How does a small helical protein hold on to a surface crowded with carboxylates? The site on this target, a hemerythrin-like domain-containing protein from a Halobacteriovoraceae bacterium, is mostly helical and rich in glutamate and aspartate, with basic and nonpolar side chains scattered among them. Burying such polar groups costs them their water, so a binder has to offer something in return.

Target sequence: MENIEQPFEQEDFPYEDKEYERVEDLIMWEHHQIEDKLVRAISGEGLSVNERRDLFNDVKKEILHHMNAEEYTYYQEIPGVNDVSKEQIRESKQEHHQIKLIMSELDDVAVENPDWKAKLQVLCEDIKHHHREEEEEFLEHTKEEWSDEKSQKICQNFLKAKKKANF

Starting minibinder, 71 residues: GAREIVEKFERDLGGETERFEERVKEVLEKARRGEFPSIDKVIRRLEWVLKVFLRHADFAYRELMYNLRAQ

Predicted structure:
Amino acid sequence: MENIEQPFEQEDFPYEDKEYERVEDLIMWEHHQIEDKLVRAISGEGLSVNERRDLFNDVKKEILHHMNAEEYTYYQEIPGVNDVSKEQIRESKQEHHQIKLIMSELDDVAVENPDWKAKLQVLCEDIKHHHREEEEEFLEHTKEEWSDEKSQKICQNFLKAKKKANF
Amino acid sequence: GAREIVEKFERDLGGETERFEERVKEVLEKARRGEFPSIDKVIRRLEWVLKVFLRHADFAYRELMYNLRAQ
Repeated sequence: MENIEQPFEQEDFPYEDKEYERVEDLIMWEHHQIEDKLVRAISGEGLSVNERRDLFNDVKKEILHHMNAEEYTYYQEIPGVNDVSKEQIRESKQEHHQIKLIMSELDDVAVENPDWKAKLQVLCEDIKHHHREEEEEFLEHTKEEWSDEKSQKICQNFLKAKKKANF
Repeated sequence: GAREIVEKFERDLGGETERFEERVKEVLEKARRGEFPSIDKVIRRLEWVLKVFLRHADFAYRELMYNLRAQ
């Protein structure tokens, strides 16, 4: 008797790998994936030094692709959405800049150095704070205001922007 | 050790629970004041507030498990 495969997974909880139609759901999924990889790198469970370094380099690229796609697609569509100000968008871009600075500083620290893990923990907390702000200040409102069709078009543009970026 | 890892999880989940309660209360108070344009908007807001809570609670659990397994 071979194993019975599950042809599908529940989509409720926890978040699973799937195709997303709306940009808000895709962004939230990517937030979860980025944070999960950061915690794996911090914990080091089952990872050699080289594997931790490779995991961090991989997630750094994912973070850069994600932030770039947000700034060139999703953020460009937000102006005019109720309860979202241009100042919030400017602040969010500055948080992206801060994240890039911390990641560049990590490039100069050896994984074996205890300061690497400590700085990665700070990066992770900054990213978690930033992601929650987006989820509550931007995604919450655009999901209420944008039709499925509009959000789906932005989702497609977001994915295209990720493919074009090279980091 | 394990004690610190468990205590962090308890604080993080507790914080997420408190934030969820606060967010739901805020939405319900706005709804009671008639500050949403429709009932559909109240429903959509509450659905998203729950989704955010579940994502962050799930993450706290995953972090707990990664850290325990790394012991």

The binder meets the site mainly through helix 2, with additional contacts from helix 1. Every swap is made in the binder and judged against the best design so far. All structures and all gains, losses and ties are computational estimates, not measurements.

## Variant 1: V27A

Our model estimates that V27A boosts binding. This helix 1 position makes no stable contact with the target as either valine or alanine. Elsewhere, binder K41 and R44 come to rest against target E144. The smaller side chain may let the helices settle differently, but the contacts do not establish a cause. V27A is carried forward.

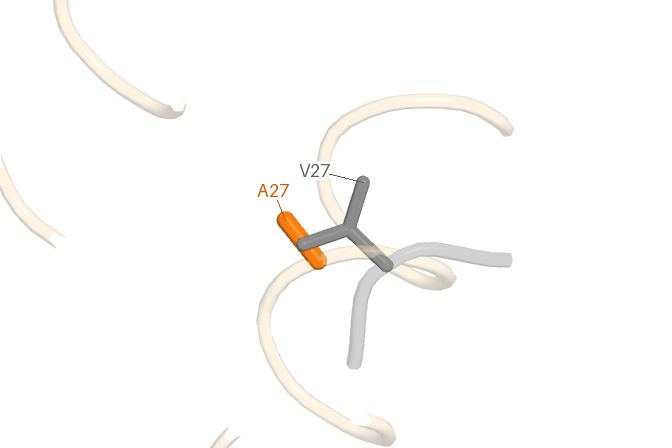
V27A, with no target residue near enough to draw; close-ups show the old side chain in gray, the new one in orange and target residues in blue. Throughout, dashed lines are the polar contacts of just the one model drawn; a bond that most other predictions lack is treated as absent in the text.

## Variant 2: Y66Q

The modeled complex suggests that Y66Q loosens binding. On helix 2, tyrosine hydrogen-bonds to target D36 and lies against D36, V39 and R40. Glutamine keeps V39 and finds a hydrogen bond to S43 but gives up D36 and R40, while binder E63 also leaves V39. A flexible amide appears to be a poor substitute for a broad ring with a polar tip. Y66 stays.

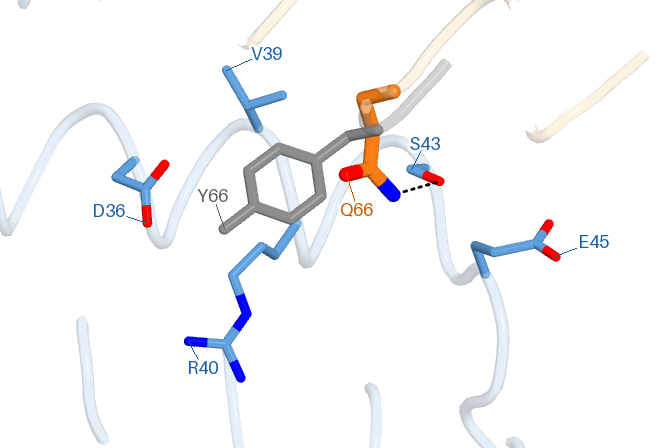
Y66Q with target D36, V39, R40, S43 and E45.

## Variant 3: F59H+M65V

Against the best design so far, F59H+M65V likely wins on binding. In helix 2, F59 touches target E35, V39 and K128. Histidine retains the first two, and K128 now forms a salt bridge with binder E63. Position 65 has no lasting target contact before or after. A smaller, polar ring may suit these charged surroundings, though neither swap is tested alone. Both join V27A in the best design so far.

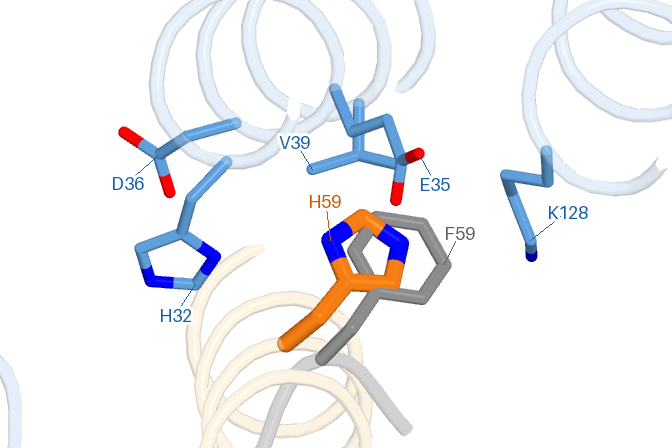
F59H with target H32, E35, D36, V39 and K128.

## Variant 4: R55K

The predicted binding outlook for R55K is negative. From helix 2, arginine lies against target Y15, M28, H31 and H32, makes a backbone hydrogen bond with Y15, and forms salt bridges with E35 and E135. Lysine keeps those bridges but loses Y15, and binder D58 no longer rests on target H32. Charge alone therefore seems insufficient, with arginine's reach and flat guanidinium group probably contributing. R55 stays.

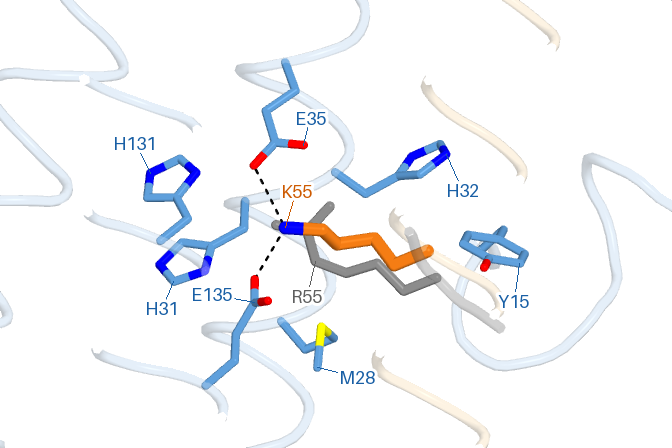
R55K with target Y15, M28, H31, H32, E35, H131 and E135.

## Variant 5: E63L+R69Y

E63L+R69Y probably brings a loss in modeled affinity. Both positions lie late in helix 2. Leucine still touches target V39 but cannot keep glutamate's salt bridge with K128. Tyrosine rests on target E45 as arginine did, without the complementary charge. Binder R23 also loses its bridge to E136, and A70 leaves E45. Weaker charge pairing is a plausible cause, but the swaps cannot be separated. Neither is kept.

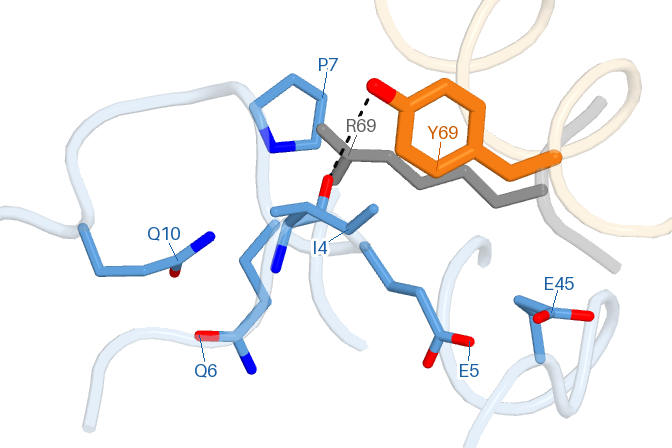
R69Y with target I4, E5, Q6, P7, Q10 and E45.

## Variant 6: R23K+R45Y

For R23K+R45Y, the computed strength of binding shrinks. On helix 1, R23 bridges target E136 and E140, whereas lysine reaches only E140. On helix 2, tyrosine replaces the salt bridges from R45 to E140 and E144 with a hydrogen bond and side-chain contact to E140 alone. Binder K41 and R44 also stop resting on E144. A new hydrogen bond from binder H59 to target K128 apparently cannot compensate, and the pair is dropped.

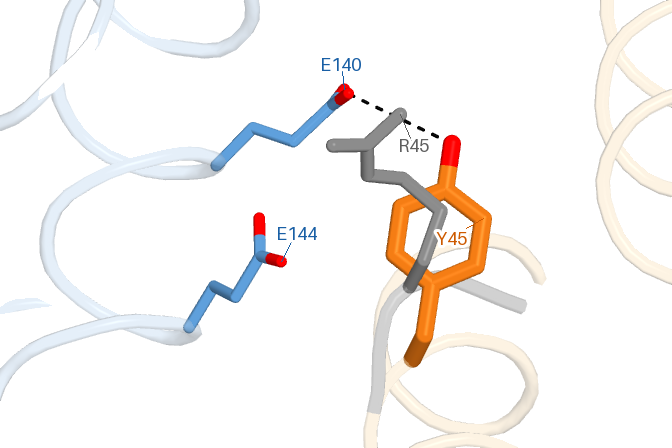
R45Y with target E140 and E144.

## Variant 7: R45N

Our model estimates that R45N sharply diminishes binding. Short, neutral asparagine offers only a hydrogen bond to target E140, where arginine lay along E140 and E144 and paired with both charges. Binder K41 and R44 again lose their packing against E144, and the bridge from binder E63 to target K128 disappears. Together with the tyrosine result, this suggests that a long cation at position 45 secures this end of the interface. R45 stays.

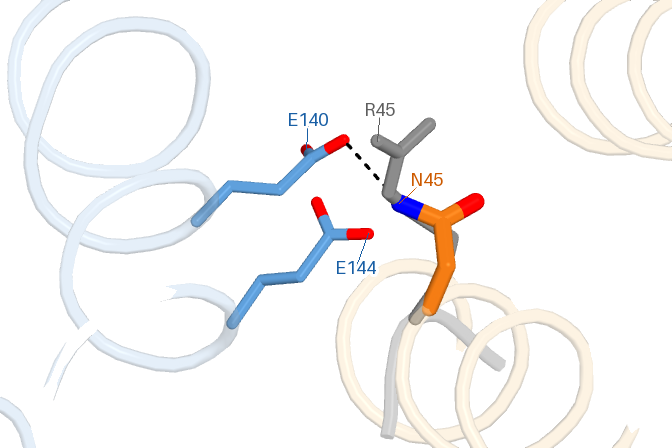
R45N with target E140 and E144.

## Variant 8: E26K+Y66R

The modeled complex suggests that E26K+Y66R loosens binding. Position 26, in helix 1, has no stable target contact in either form. R66 forms a salt bridge with target D36 and still touches V39 and R40, but it puts a positive charge beside R40. Binder H59 loses V39, while R44 gains a bridge to D148. Repulsion and the missing ring may outweigh the new bridges, although E26K could also contribute. Neither swap is kept.

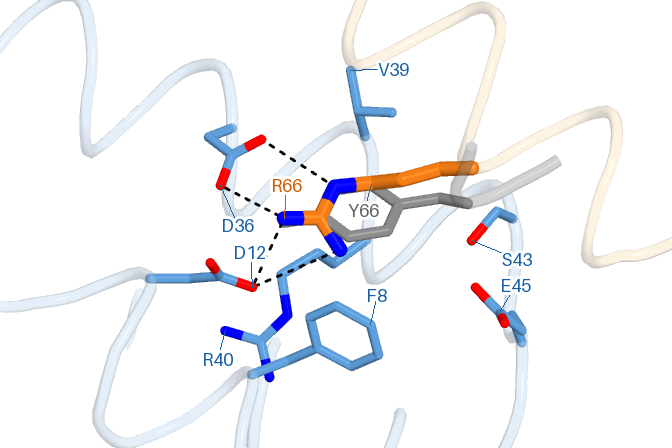
Y66R with target F8, D12, D36, V39, R40, S43 and E45.

## Variant 9: R23K

Against the best design so far, R23K likely ties on binding. Lysine gives up arginine's contact and salt bridge with target E136 but preserves the bridge to E140, which appears to be enough. This points to R45Y as the main liability in R23K+R45Y. With no gain, R23 stays.

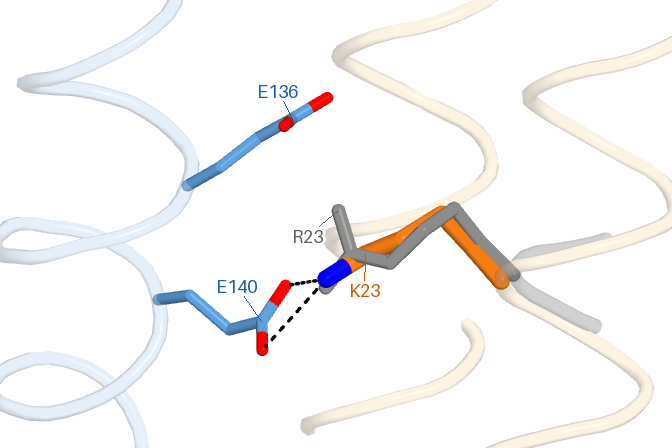
R23K with target E136 and E140.

## Variant 10: R23H+K41E

The predicted binding outlook for R23H+K41E is negative. Histidine, shorter and mostly neutral, touches target E136 but forms neither of arginine's salt bridges. On helix 2, K41 hydrogen-bonds to the backbone of target E144, whereas glutamate only grazes that residue and carries the same charge. Binder R19 also loses its bridge to E136, and R44 its hydrogen bond to the K143 backbone. Both swaps remove positive charge facing acidic residues, so either could be responsible. The pair is dropped.

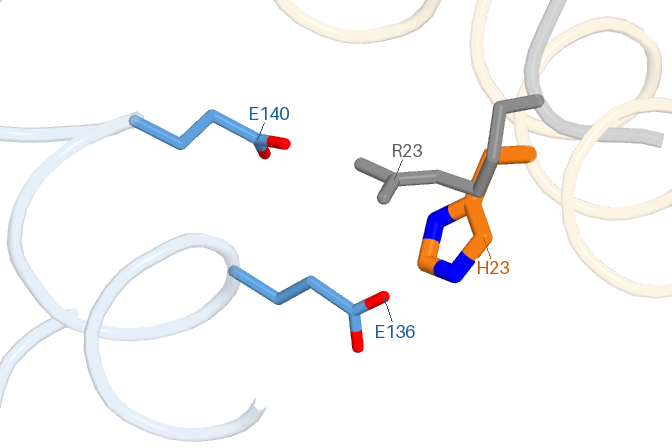
R23H with target E136 and E140.

## Variant 11: R19E

R19E probably brings a loss in modeled affinity. On helix 1, R19 bridges target E136 while lying against the like-charged R132. Glutamate removes that clash of charges but creates another with E136, and binder R23 loses its own bridge to E136. Pairing with the acid seems to matter more here than avoiding the arginine. R19 stays.

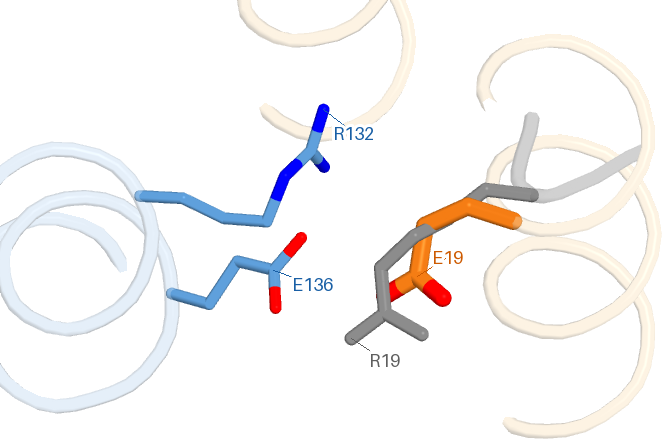
R19E with target R132 and E136.

## Variant 12: D58E

For D58E, the computed strength of binding persists at about the same level. Aspartate on helix 2 touches and hydrogen-bonds to target H32. The longer glutamate keeps the contact without the hydrogen bond, while binder R62 settles against target D36. These changes may offset each other, or both may be minor. D58 stays.

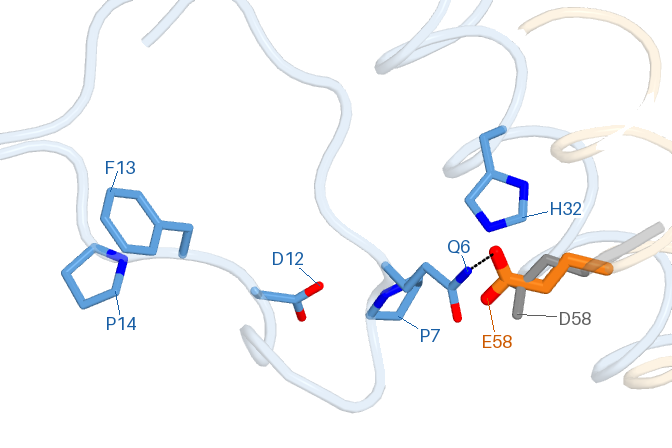
D58E with target Q6, P7, D12, F13, P14 and H32.

## Variant 13: R55F

Our model estimates that R55F diminishes binding. Phenylalanine lies against target M28, W29 and H32 but abandons Y15, H31 and the salt bridges to E35 and E135. Binder K51 loses M28 and D58 loses H32, although H59 gains a hydrogen bond to K128. Lysine supplied the charge and phenylalanine supplies a flat surface, but this pocket appears to favor arginine's combination of the two. R55 stays.

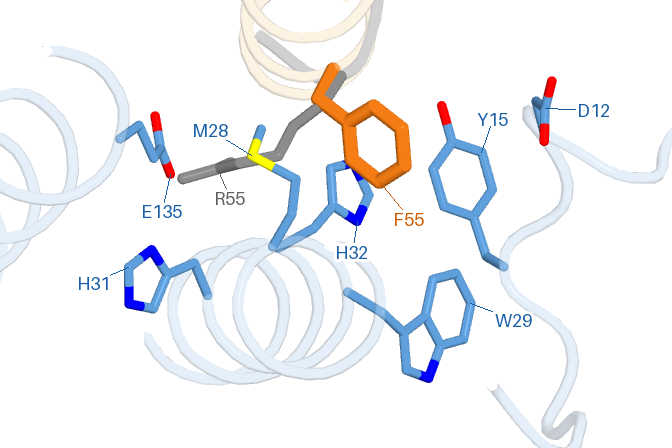
R55F with target D12, Y15, M28, W29, H31, H32 and E135.

## Variant 14: H56A+H59L

The modeled complex suggests that H56A+H59L leaves binding essentially unchanged. In the middle of helix 2, alanine loses the hydrogen bond from H56 to target E135 and only brushes R132, which binder V52 now touches. Leucine at 59 keeps E35 and exchanges V39 for D36 and K128. Neither histidine looks indispensable, though a gain from one swap could mask a loss from the other. The pair is not adopted.

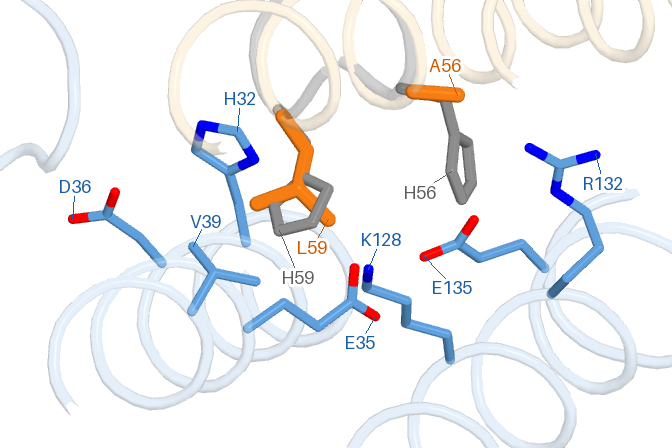
H56A+H59L with target H32, E35, D36, V39, K128, R132 and E135.

## Variant 15: R23Y

Against the best design so far, R23Y likely loses on binding by a wide margin. Tyrosine touches and hydrogen-bonds to target E136, but arginine's salt bridges to E136 and E140 are gone, despite a new one from binder R44 to D148. Lysine ties while reaching only E140, and both histidine and tyrosine variants lose while keeping only E136. A positive charge that reaches E140 thus seems to be the key feature. R23 stays.

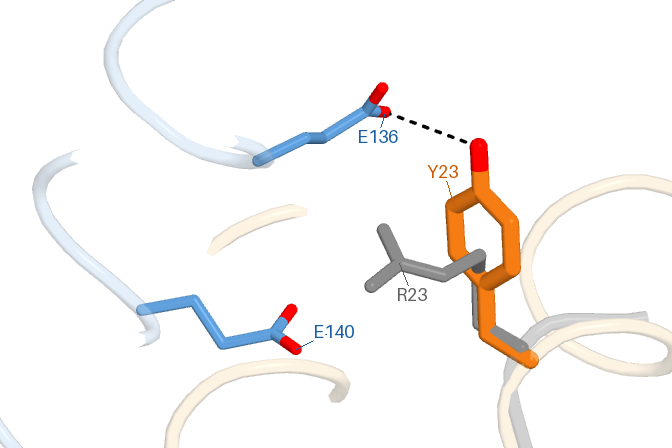
R23Y with target E136 and E140.

## Variant 16: L54I

The predicted binding outlook for L54I is neutral. Leucine on helix 2 only skims Y15 in a target loop, and isoleucine makes no stable target contact. So marginal a contact probably contributes little. L54 stays.

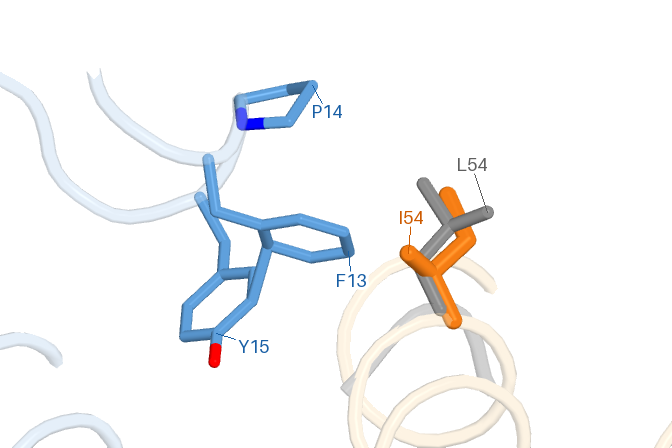
L54I with target F13, P14 and Y15.

## Variant 17: E16N+A70L

E16N+A70L probably brings a loss in modeled affinity. On helix 1, asparagine reduces the salt bridge between E16 and target R132 to a hydrogen bond, and binder R23 loses its bridge to E136. At the end of helix 2, leucine touches the same target residues as alanine, S43 and E45. The lost charge pairing is a plausible cause, but the added bulk cannot be ruled out. Neither swap is kept.

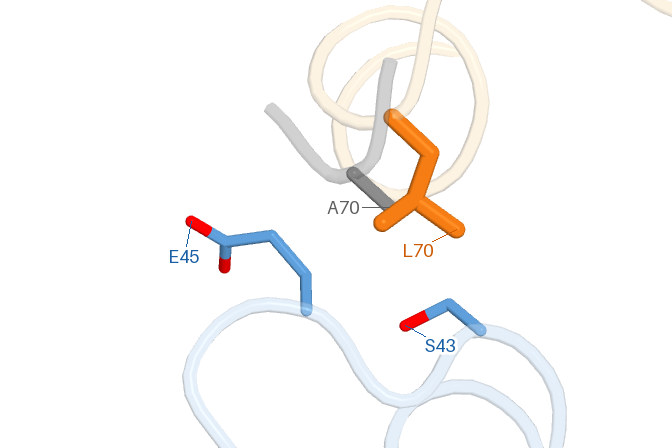
A70L with target S43 and E45.

## Variant 18: L54F

For L54F, the computed strength of binding persists with no real change. The larger ring does not build on leucine's faint contact with target Y15 and finds no lasting partner. As with isoleucine, the position appears peripheral to the interface. L54 stays.

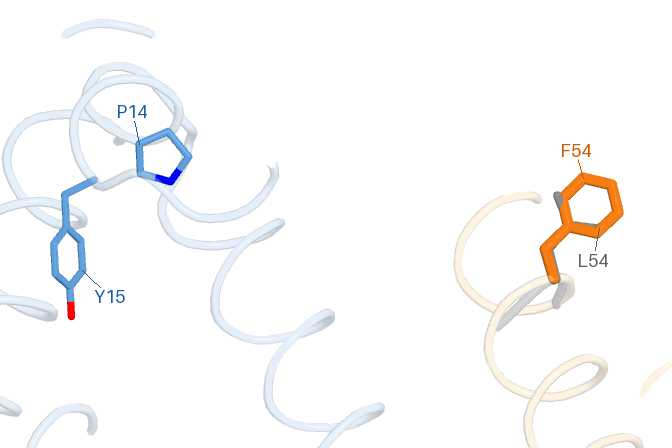
L54F with target P14 and Y15.

## The best design and what the target favors

The best design overall is V27A+F59H+M65V. It is predicted to bind far better than the starting design, and its interface is modeled with confidence.

Final sequence: GAREIVEKFERDLGGETERFEERVKEALEKARRGEFPSIDKVIRRLEWVLKVFLRHADHAYRELVYNLRAQ

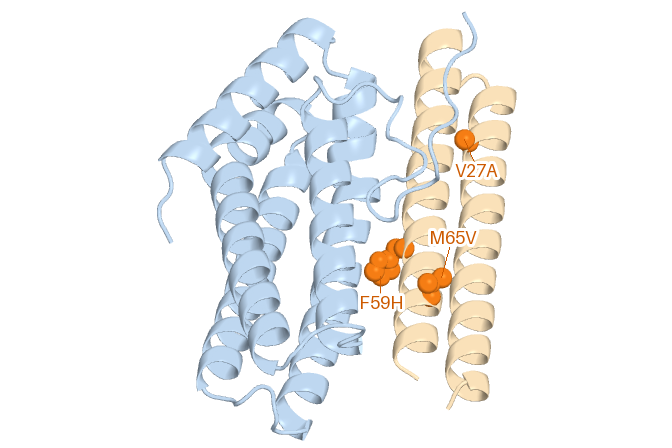
The final complex, with the target in pale blue, the binder in pale orange and side chains that differ from the start as orange spheres.

The predictions favor long, positive side chains facing the target's acidic patch: binder R45 against E140 and E144, arginine or lysine at 23 reaching E140, and R19 against E136. At 55 they favor arginine over lysine or phenylalanine, spanning target Y15, M28, H31, H32, E35 and E135. At 66 they favor tyrosine across target D36, V39 and R40. Binder W48 lies among target E24, M28, L139, E140 and K143, but its importance is untested.

Evidence from paired swaps more tentatively supports K41 beside target E144, and the binder acids E16 and E63 opposite target R132 and K128. Positions 54 and 58 tolerate the swaps tried, as do 56 and 59 together. The smaller residues at 27 and 65 accompany predicted gains without steadily touching the target, so positions outside the interface also deserve attention.

The changes to avoid, according to the predictions, are neutral residues at 23, 45 or 55, an acid at 19 and, less certainly, a cation beside target R40. Where a binder arginine pairs with this target's carboxylates, the modeled variants consistently favor keeping the positive charge.